Nanobody mutations against an HTH arsR-type domain-containing protein from Planococcaceae

Target sequence: MDYIALEQYLKGIGDQNRLRILTYLMHESLCVCELTELLDMTQPAISQHMRKLKTADIVSEEKRGRWTIWSLNVRHPQYPVLIHLLSLLPAPARTVEDLIIEGKKVMCEE

Starting nanobody, with residues numbered sequentially along each chain: DVQLVESGGGLVQPGGSLRLSCAASESTFRRYGIAWYRQGPGEQRELVAVILRNGYGDYADSVKGRFTISRDNAKNMVYLLMSNLRPEDTAVYYCNRVDRGPWGQGTQVTVSS

Here is the predicted structure of the unmutated complex.
């Protein structure tokens, strides 16, 4: 990795809301609808952040039927560094399981 | 802290199979993504596979299609089924939470004829 590549990576993660998204993806793969509920952000804002993260190769998408499931890109050379940085941040307050228990919208079924 | 214990390693011939186990002492284990890593002789530890708490698995390119990661949250277990083993898979295998050390002692896998 050279200086230019590292700069692009750091710019990709260097946003408060993208860091919040990434902490949720550390232990759970999620669709945009689930992220909107977990983070109290609008769906368009989440989608824009996911596109920026994808462009920087920080996240991976997987199609499950008609849904897009997002996860961290574990094959990225800097994935261990990302995990270390995220582990310094407060743990996510809730998971998808917590949303289901609270009677909130169930996402990304089937 | 939750301690994770690796087991299931051994000596196997090329083309053979092994199933590694990762056991946790506490139920909070199921809140975490779990990863398997390996370290060959004189090599740095490398990621092998990850399984997230909702069952999604992903793999390093070197093992994709040959290894399968799975979890049983009721038993606080994560498994790595290794198929079509090659001499290059010889290493000490470790499991851990994706977000933590410390490392356990690992389990040795040796692929040799």
């Amino acid at each position: 990795m050279d200086y230019i590549a590292l700069e692009q990576y750091l710019k990709g993660i260097g946003d408060q809301n993208r860091l919040r998204i990434l902490t949720y993806l550390m232990h759970e793969s999620l669709c945009v609808c689930e992220l909107t509920e977990l983070l109290d952000m609008t769906q368009p804002a989440i989608s824009q952040h996911m596109r920026k993260l994808k462009t920087a190769d920080i996240v991976s998408e997987e199609k499950r039927g008609r849904w897009t499931i997002w996860s961290l890109n574990v094959r990225h050379p800097q994935y261990p560094v990302l995990i270390h940085l995220l582990s310094l941040l407060p743990a996510p307050a809730r998971t998808v399981e917590d949303l289901i228990i609270e009677g909130k919208k169930v996402m990304c079924e089937e | 802290d939750v301690q994770l214990v690796e087991s299931g390693g051994g000596l196997v011939q090329p083309g053979g199979s092994l199933r590694l186990s990762c056991a946790a002492s506490e139920s909070t284990f199921r809140r975490y993504g779990i990863a398997w890593y390996r370290q060959g002789p004189g090599e740095q530890r490398e990621l092998v596979a990850v399984i997230l708490r909702n069952g999604y698995g992903d793999y390093a390119d070197s093992v994709k299609g040959r290894f399968t990661i799975s979890r049983d949250n009721a038993k606080n277990m994560v498994y790595l089924l290794m198929s079509n083993l090659r001499p290059e898979d010889t290493a000490v295998y470790y499991c851990n939470r994706v977000d933590r050390g410390p490392w356990g002692q690992g389990t040795q896998v040796t692929v040799s004829s």

All structures and effects reported here came from a structural model and, though plausible, have not been checked by experiment.

Round 1 tested R53K+D99E, which was predicted to bind much more weakly than the starting design, the initial baseline. The binder's Arg53, in CDR2, had shared a backbone hydrogen bond with target His27, formed a salt bridge with Glu28, and rested against both and Thr95. Asp99, in CDR3, had touched target Met26 and hydrogen-bonded to His27. Both mutations preserved charge while altering reach, but the variant could not be placed reliably, and neither could be singled out.

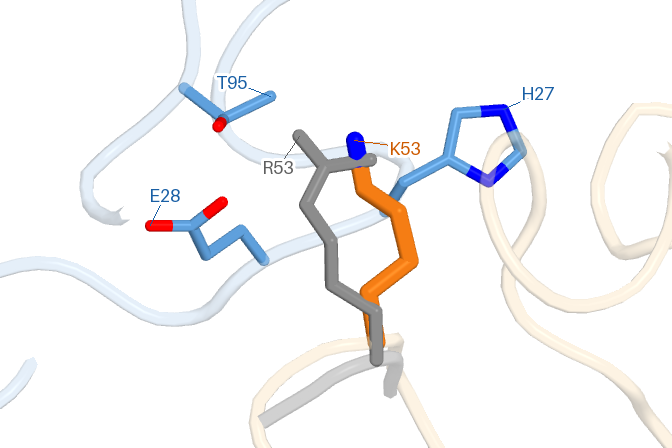
R53K laid onto the baseline pose near target His27, Glu28 and Thr95, with the old side chain gray, the new one orange and target residues blue. Only one of the repeated predictions is pictured each time, with dashes for its possible hydrogen bonds; the text follows the consensus of the predictions, so the two can differ.

In round 2, N54A was expected to reduce affinity sharply. Asn54, in CDR2, had made hydrogen bonds to target loop residue Ser29, including its backbone. Alanine's methyl group cannot make such bonds, and the model found no convincing complex, suggesting that this polar contact helped position the binder.

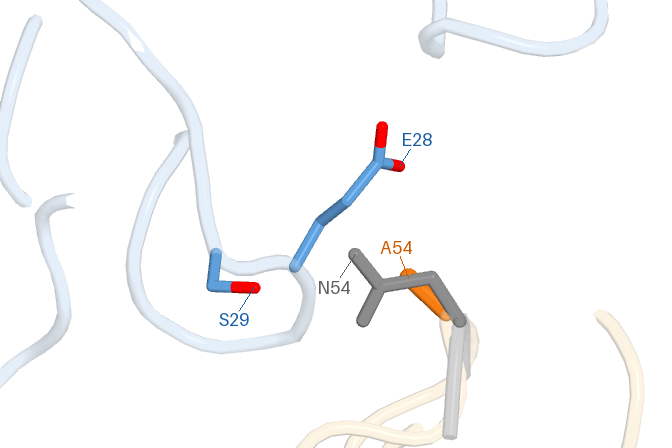
N54A laid onto the baseline pose near target Glu28 and Ser29.

Round 3 introduced Y32N, and predicted binding became far weaker. The CDR1 residue Tyr32 had lain against target His27. Asparagine is smaller and has no ring, so it probably could not cover the histidine in the same way. No dependable binding mode emerged.

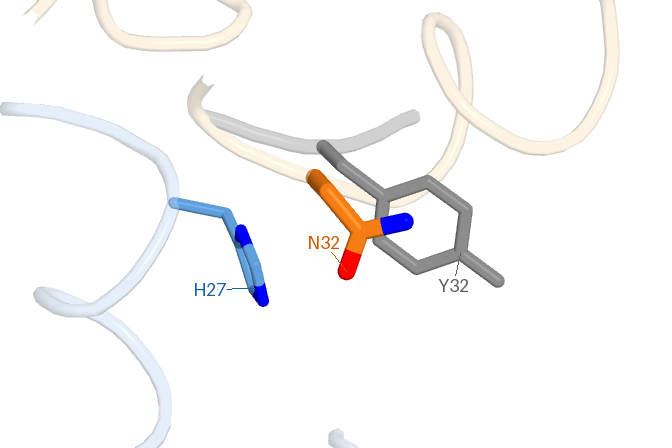
Y32N laid onto the baseline pose beside target His27.

G33H, in round 4, was also expected to lower affinity greatly. Gly33 in CDR1 had hydrogen-bonded through its backbone to target His27. Such a close approach likely left too little room for an imidazole ring, and the variant's position on the target was unresolved.

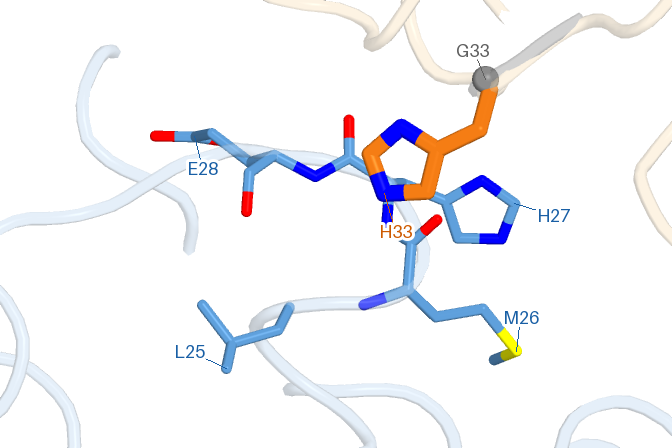
G33H laid onto the baseline pose near target Leu25, Met26, His27 and Glu28.

Round 5 combined R31V+V50I+V98L and was predicted to bind much more weakly. Arg31 in CDR1 had only grazed target His27, Val50 in CDR2 had touched target Val74, and Val98 in CDR3 had sat against target Met26 and His27. The mutations removed a charge and enlarged two hydrophobic side chains, but without a trustworthy pose their effects could not be separated.

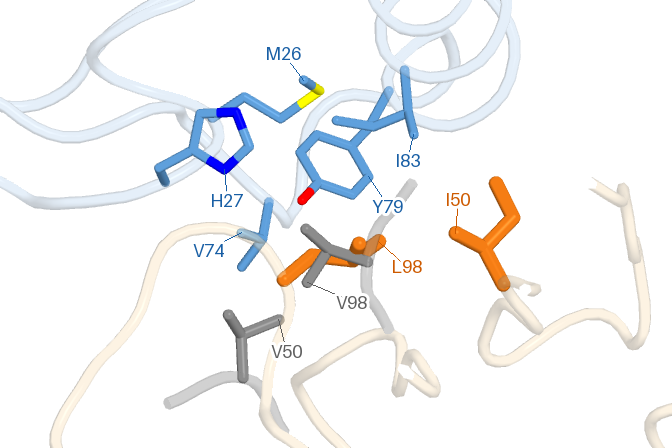
V98L and V50I with target Met26, His27, Val74, Tyr79 and Ile83.

For G33S+N54L+Y56Q in round 6, the expected loss of affinity was again large. The binder's Gly33 had bonded to target His27, while its Asn54 and Tyr56 had met target Ser29 through hydrogen bonds and packing, respectively. The model could not settle on a complex. Losing the polar group at 54 was a plausible cause given round 2, though the other mutations may have contributed. The starting design remained the baseline.

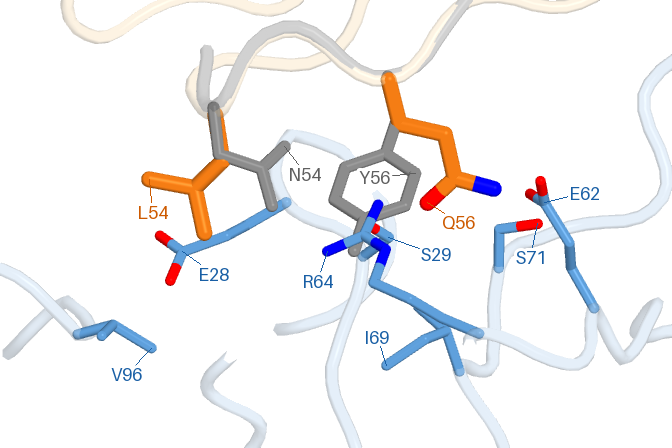
N54L and Y56Q laid onto the baseline pose, with target residues including Glu28, Ser29, Arg64 and Ser71.

Round 7 tried Y59N, which left predicted affinity about unchanged and was not kept. Tyr59 in CDR2 had made a backbone hydrogen bond to target Arg75, whereas Asn59 merely brushed Val74 and Arg75. The binder's Val50 gained contact with target Tyr79, and its Asp99 lost the hydrogen bond to His27. The tyrosine ring appeared dispensable.

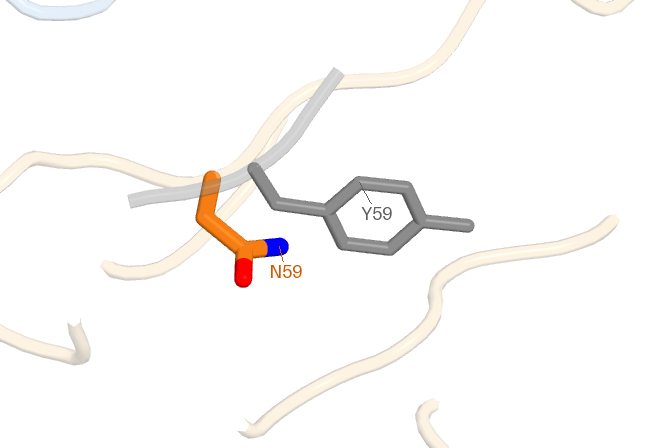
Y59N, with no target residue close enough to be drawn.

In round 8, G33A+R100Q was predicted to bind more tightly, and it became the baseline. Ala33 retained the backbone hydrogen bond to target His27 and added packing against it, as though a methyl group fitted where histidine had not. CDR3 position 100 had no lasting target contact as arginine or glutamine. This pointed to Ala33, although the mutations were not tested separately. Meanwhile, the binder's Asn54 lost its bond to the Ser29 backbone, Tyr56 its packing on Ser29, and Asp99 its packing on His27.

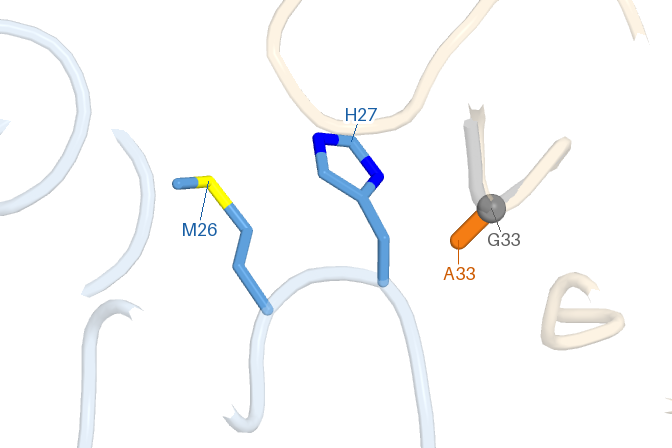
G33A beside target Met26 and His27.

R53L, in round 9, was expected to enhance affinity and was carried forward. Leu53 gave up the salt bridge to target Glu28 but kept the backbone hydrogen bond with His27 and the packing on both, while adding contact with Thr95. Nonpolar packing apparently served this site better than the charge pair. The binder also gained hydrogen bonds from Arg31 to the target's Pro92 backbone and from the Tyr59 backbone to Arg75. Its framework Asp61 came against Arg75, while Val50 left target Val74.

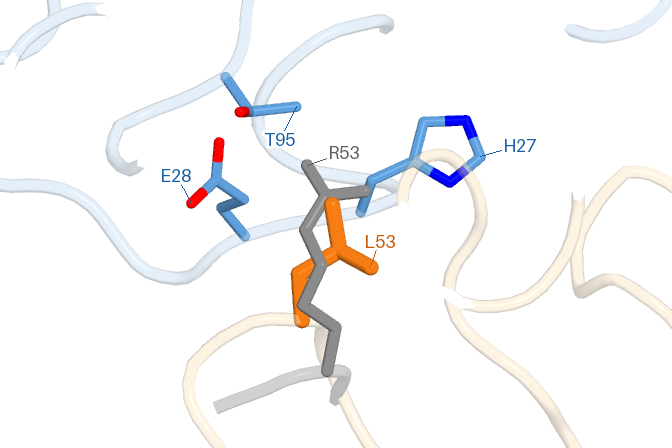
R53L with target His27, Glu28 and Thr95.

Round 10 paired A33Y+D58V, with much weaker binding predicted. Ala33 had fitted against target His27, and Asp58 in CDR2 had touched target Val74 and formed a salt bridge with Arg75. No credible pose was obtained. Tyrosine may have crowded position 33, and valine removed the negative charge at 58, so either could have been responsible.

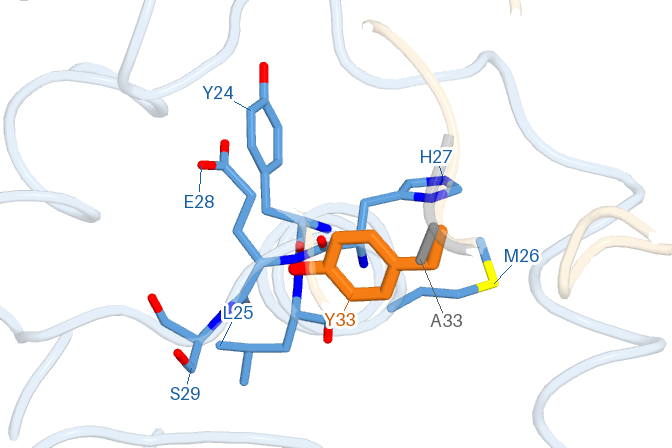
A33Y laid onto the baseline pose near the target stretch from Tyr24 to Ser29.

With N54L+V98D in round 11, affinity was expected to fall steeply. Leucine could not reproduce the hydrogen bond from the binder's Asn54 to target Ser29, and aspartate put a charge where Val98 had touched the hydrophobic target Met26. Both were plausible liabilities, but the complex was too uncertain to tell them apart.

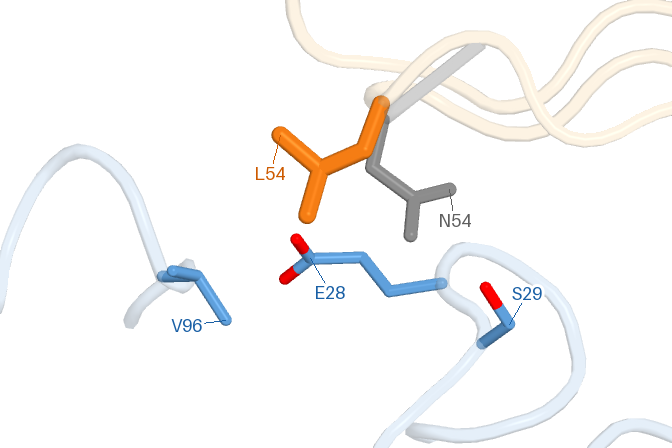
N54L laid onto the baseline pose near target Glu28, Ser29 and Val96.

Round 12 tested D58V+V98I, which was predicted to bind far more weakly and yielded no reliable structure of the complex. Isoleucine kept the hydrophobic character of the binder's Val98, beside target Met26. Removing the Asp58 carboxylate that had paired with target Arg75 was the more drastic change, and so the likelier cause.

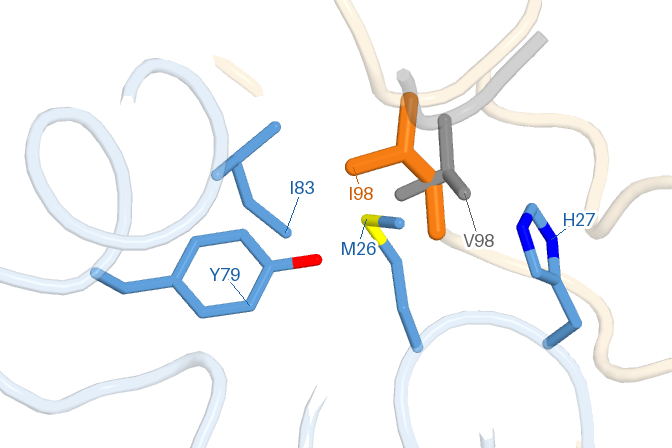
V98I laid onto the baseline pose near target Met26, His27, Tyr79 and Ile83.

Y59S, in round 13, was expected to make little difference to affinity and was set aside. The binder's Tyr59 had bonded through its backbone to target Arg75, which Ser59 hardly reached. Val50 and Val98 gained packing on target Val74 and Ile83, respectively, while Asp61 lost contact with Arg75 and Asp99 lost a backbone hydrogen bond to target Ser87. These shifts may have roughly cancelled.

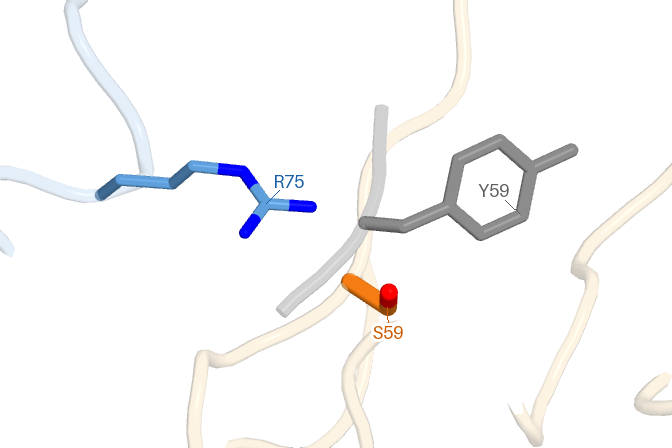
Y59S near target Arg75.

In round 14, D58G was predicted to weaken binding severely. Glycine removed the side chain that had packed on target Val74 and paired with Arg75, and the model no longer placed the binder with confidence. This single mutation showed that Asp58 mattered, whether through charge, packing or restraint of the backbone. It also strengthened the suspicion of D58V in rounds 10 and 12.

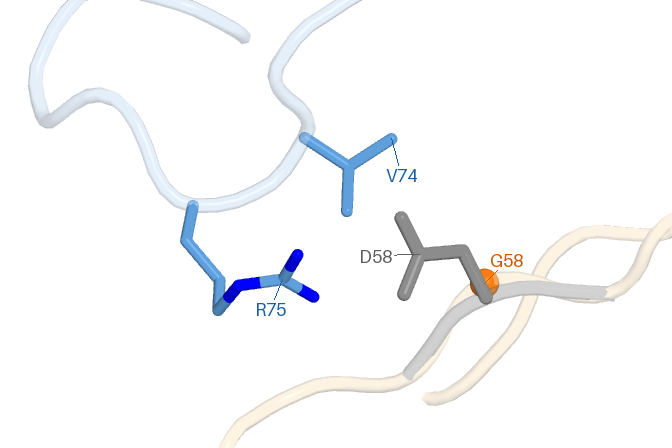
D58G laid onto the baseline pose near target Val74 and Arg75.

Round 15 introduced N54D, which was predicted to bind more tightly and became the baseline. The binder's Asp54 kept the hydrogen bond to target Ser29, restored the one to its backbone and packed against it. Tyr56 also gained contact with Ser71, on a target strand. Aspartate is nearly the same shape as asparagine but a stronger hydrogen-bond acceptor, which probably suited this loop in a way alanine and leucine could not.

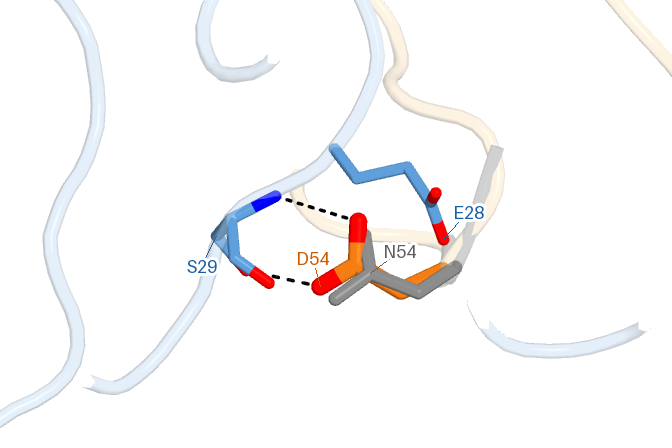
N54D with target Glu28 and Ser29.

R30L+D58E+Y59F, in round 16, was expected to reduce affinity greatly. In CDR1, Leu30 lost the salt bridge that Arg30 had made with target Asp98. The binder's Glu58 and Phe59 preserved their predecessors' contacts at target Val74 and Arg75, and framework Asp61 and Lys64 gained a salt bridge and packing, respectively, with Arg75. However, Asp54 lost its backbone-directed bond to target Ser29, and both it and Tyr56 stopped packing there. The lost salt bridge and looser hold on Ser29 may explain the drop, but no mutation was isolated.

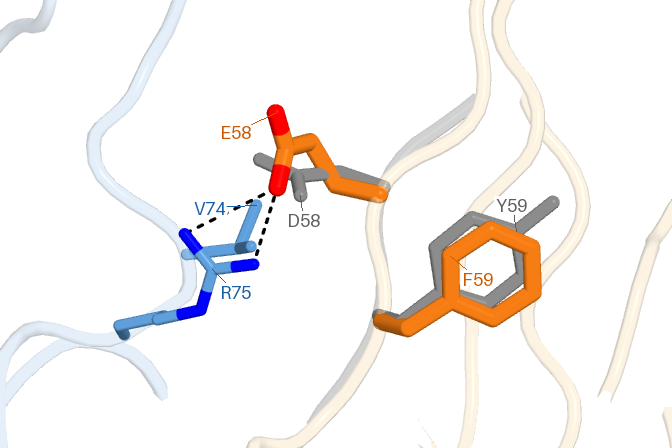
D58E and Y59F with target Val74 and Arg75.

Round 17 combined Y56K+Y59S+V98I; tighter binding was predicted, and all three were carried forward. The binder's Lys56 kept Tyr56's contact with target Ser71 but not Ser29, and Ser59 retained the backbone bond to Arg75. Ile98 reached target Ile83 as well as Met26, plausibly filling more of the hydrophobic space between their helices. Val50 regained target Val74, Asp61 formed a salt bridge with Arg75 and Lys64 packed against it, while Asp99 lost its Met26 contact and backbone bond to Ser87. Y59S alone had been neutral, hinting at the other two mutations without separating them.

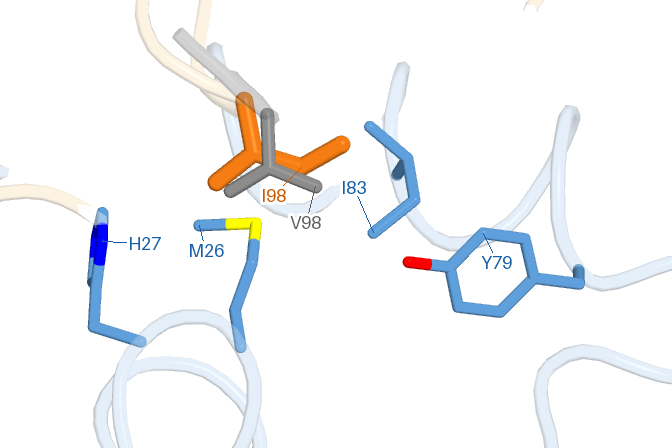
V98I with target Met26, His27, Tyr79 and Ile83.

In round 18, L52F was predicted to bind more weakly and was dropped. Leu52 in CDR2 had lain along target His27, Glu28 and Ser29, whereas Phe52 exchanged Ser29 for Met26. The binder's Arg30 and Asp99 gained contacts with target Glu97 and Met26, respectively, without making up the difference. The rigid ring probably followed this loop less well than leucine.

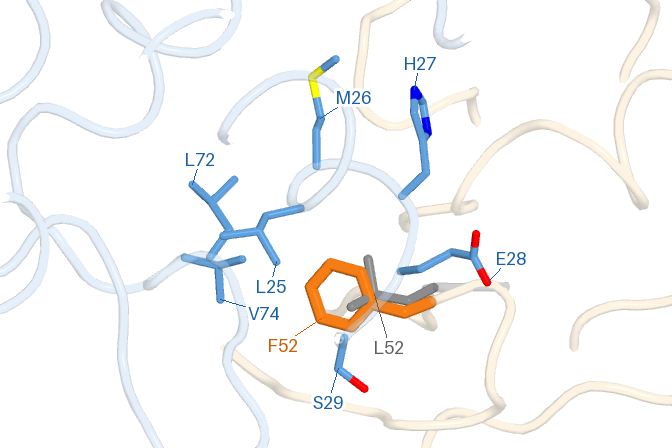
L52F with target residues including Met26, His27, Glu28 and Ser29.

Round 19 tested R31F, with a large reduction in affinity expected. The binder's Arg31 had hydrogen-bonded to the backbone of target Pro92. Phenylalanine has no side-chain donor to replace it, which may be why no well-defined complex was found.

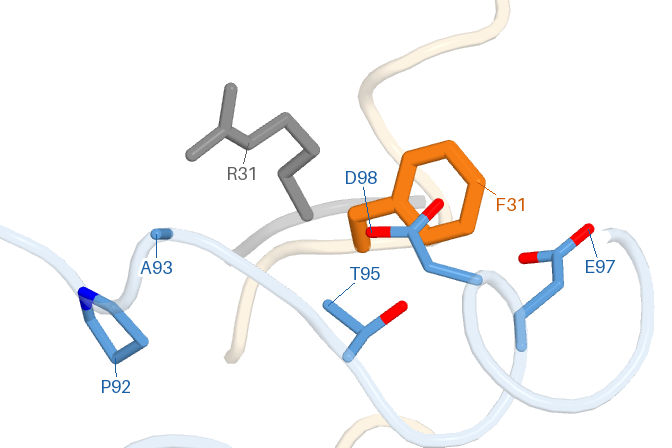
R31F laid onto the baseline pose near target Pro92, Ala93, Thr95, Glu97 and Asp98.

The best design was the round 17 baseline, carrying G33A+R53L+N54D+Y56K+Y59S+V98I+R100Q. It had a confidently modelled interface and was predicted to bind far more tightly than the starting nanobody.

Final sequence: DVQLVESGGGLVQPGGSLRLSCAASESTFRRYAIAWYRQGPGEQRELVAVILLDGKGDSADSVKGRFTISRDNAKNMVYLLMSNLRPEDTAVYYCNRIDQGPWGQGTQVTVSS

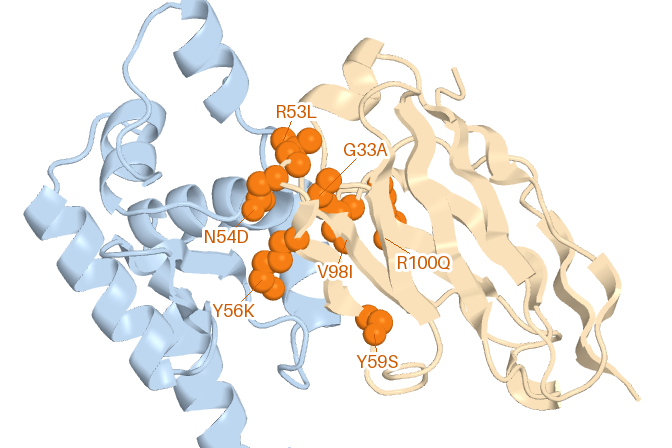
The final complex, with the target pale blue, the binder pale orange and side chains that differ from the start as orange spheres.

Overall, the predictions favored a close fit around target His27, Glu28 and Ser29, where a helix runs into a loop. On the binder, that meant an aromatic ring at 32, a small residue such as alanine at 33, and leucines at 52 and 53. Position 54 favored a short hydrogen-bond acceptor facing Ser29, particularly aspartate, which in the final model also paired with target Arg64.

Around this center, the predictions favored binder Asp58 beside target Val74 and Arg75, and a hydrophobic residue such as isoleucine at 98 against target Met26 and Ile83. They also supported keeping the binder's Arg31 for the target's Pro92 backbone and, less certainly, Arg30 for target Glu97 or Asp98. Binder position 59 tolerated smaller side chains. The changes to avoid were rings at binder positions 31, 33 and 52, loss of the ring at 32, nonpolar residues at 54, and removal of the aspartate at 58.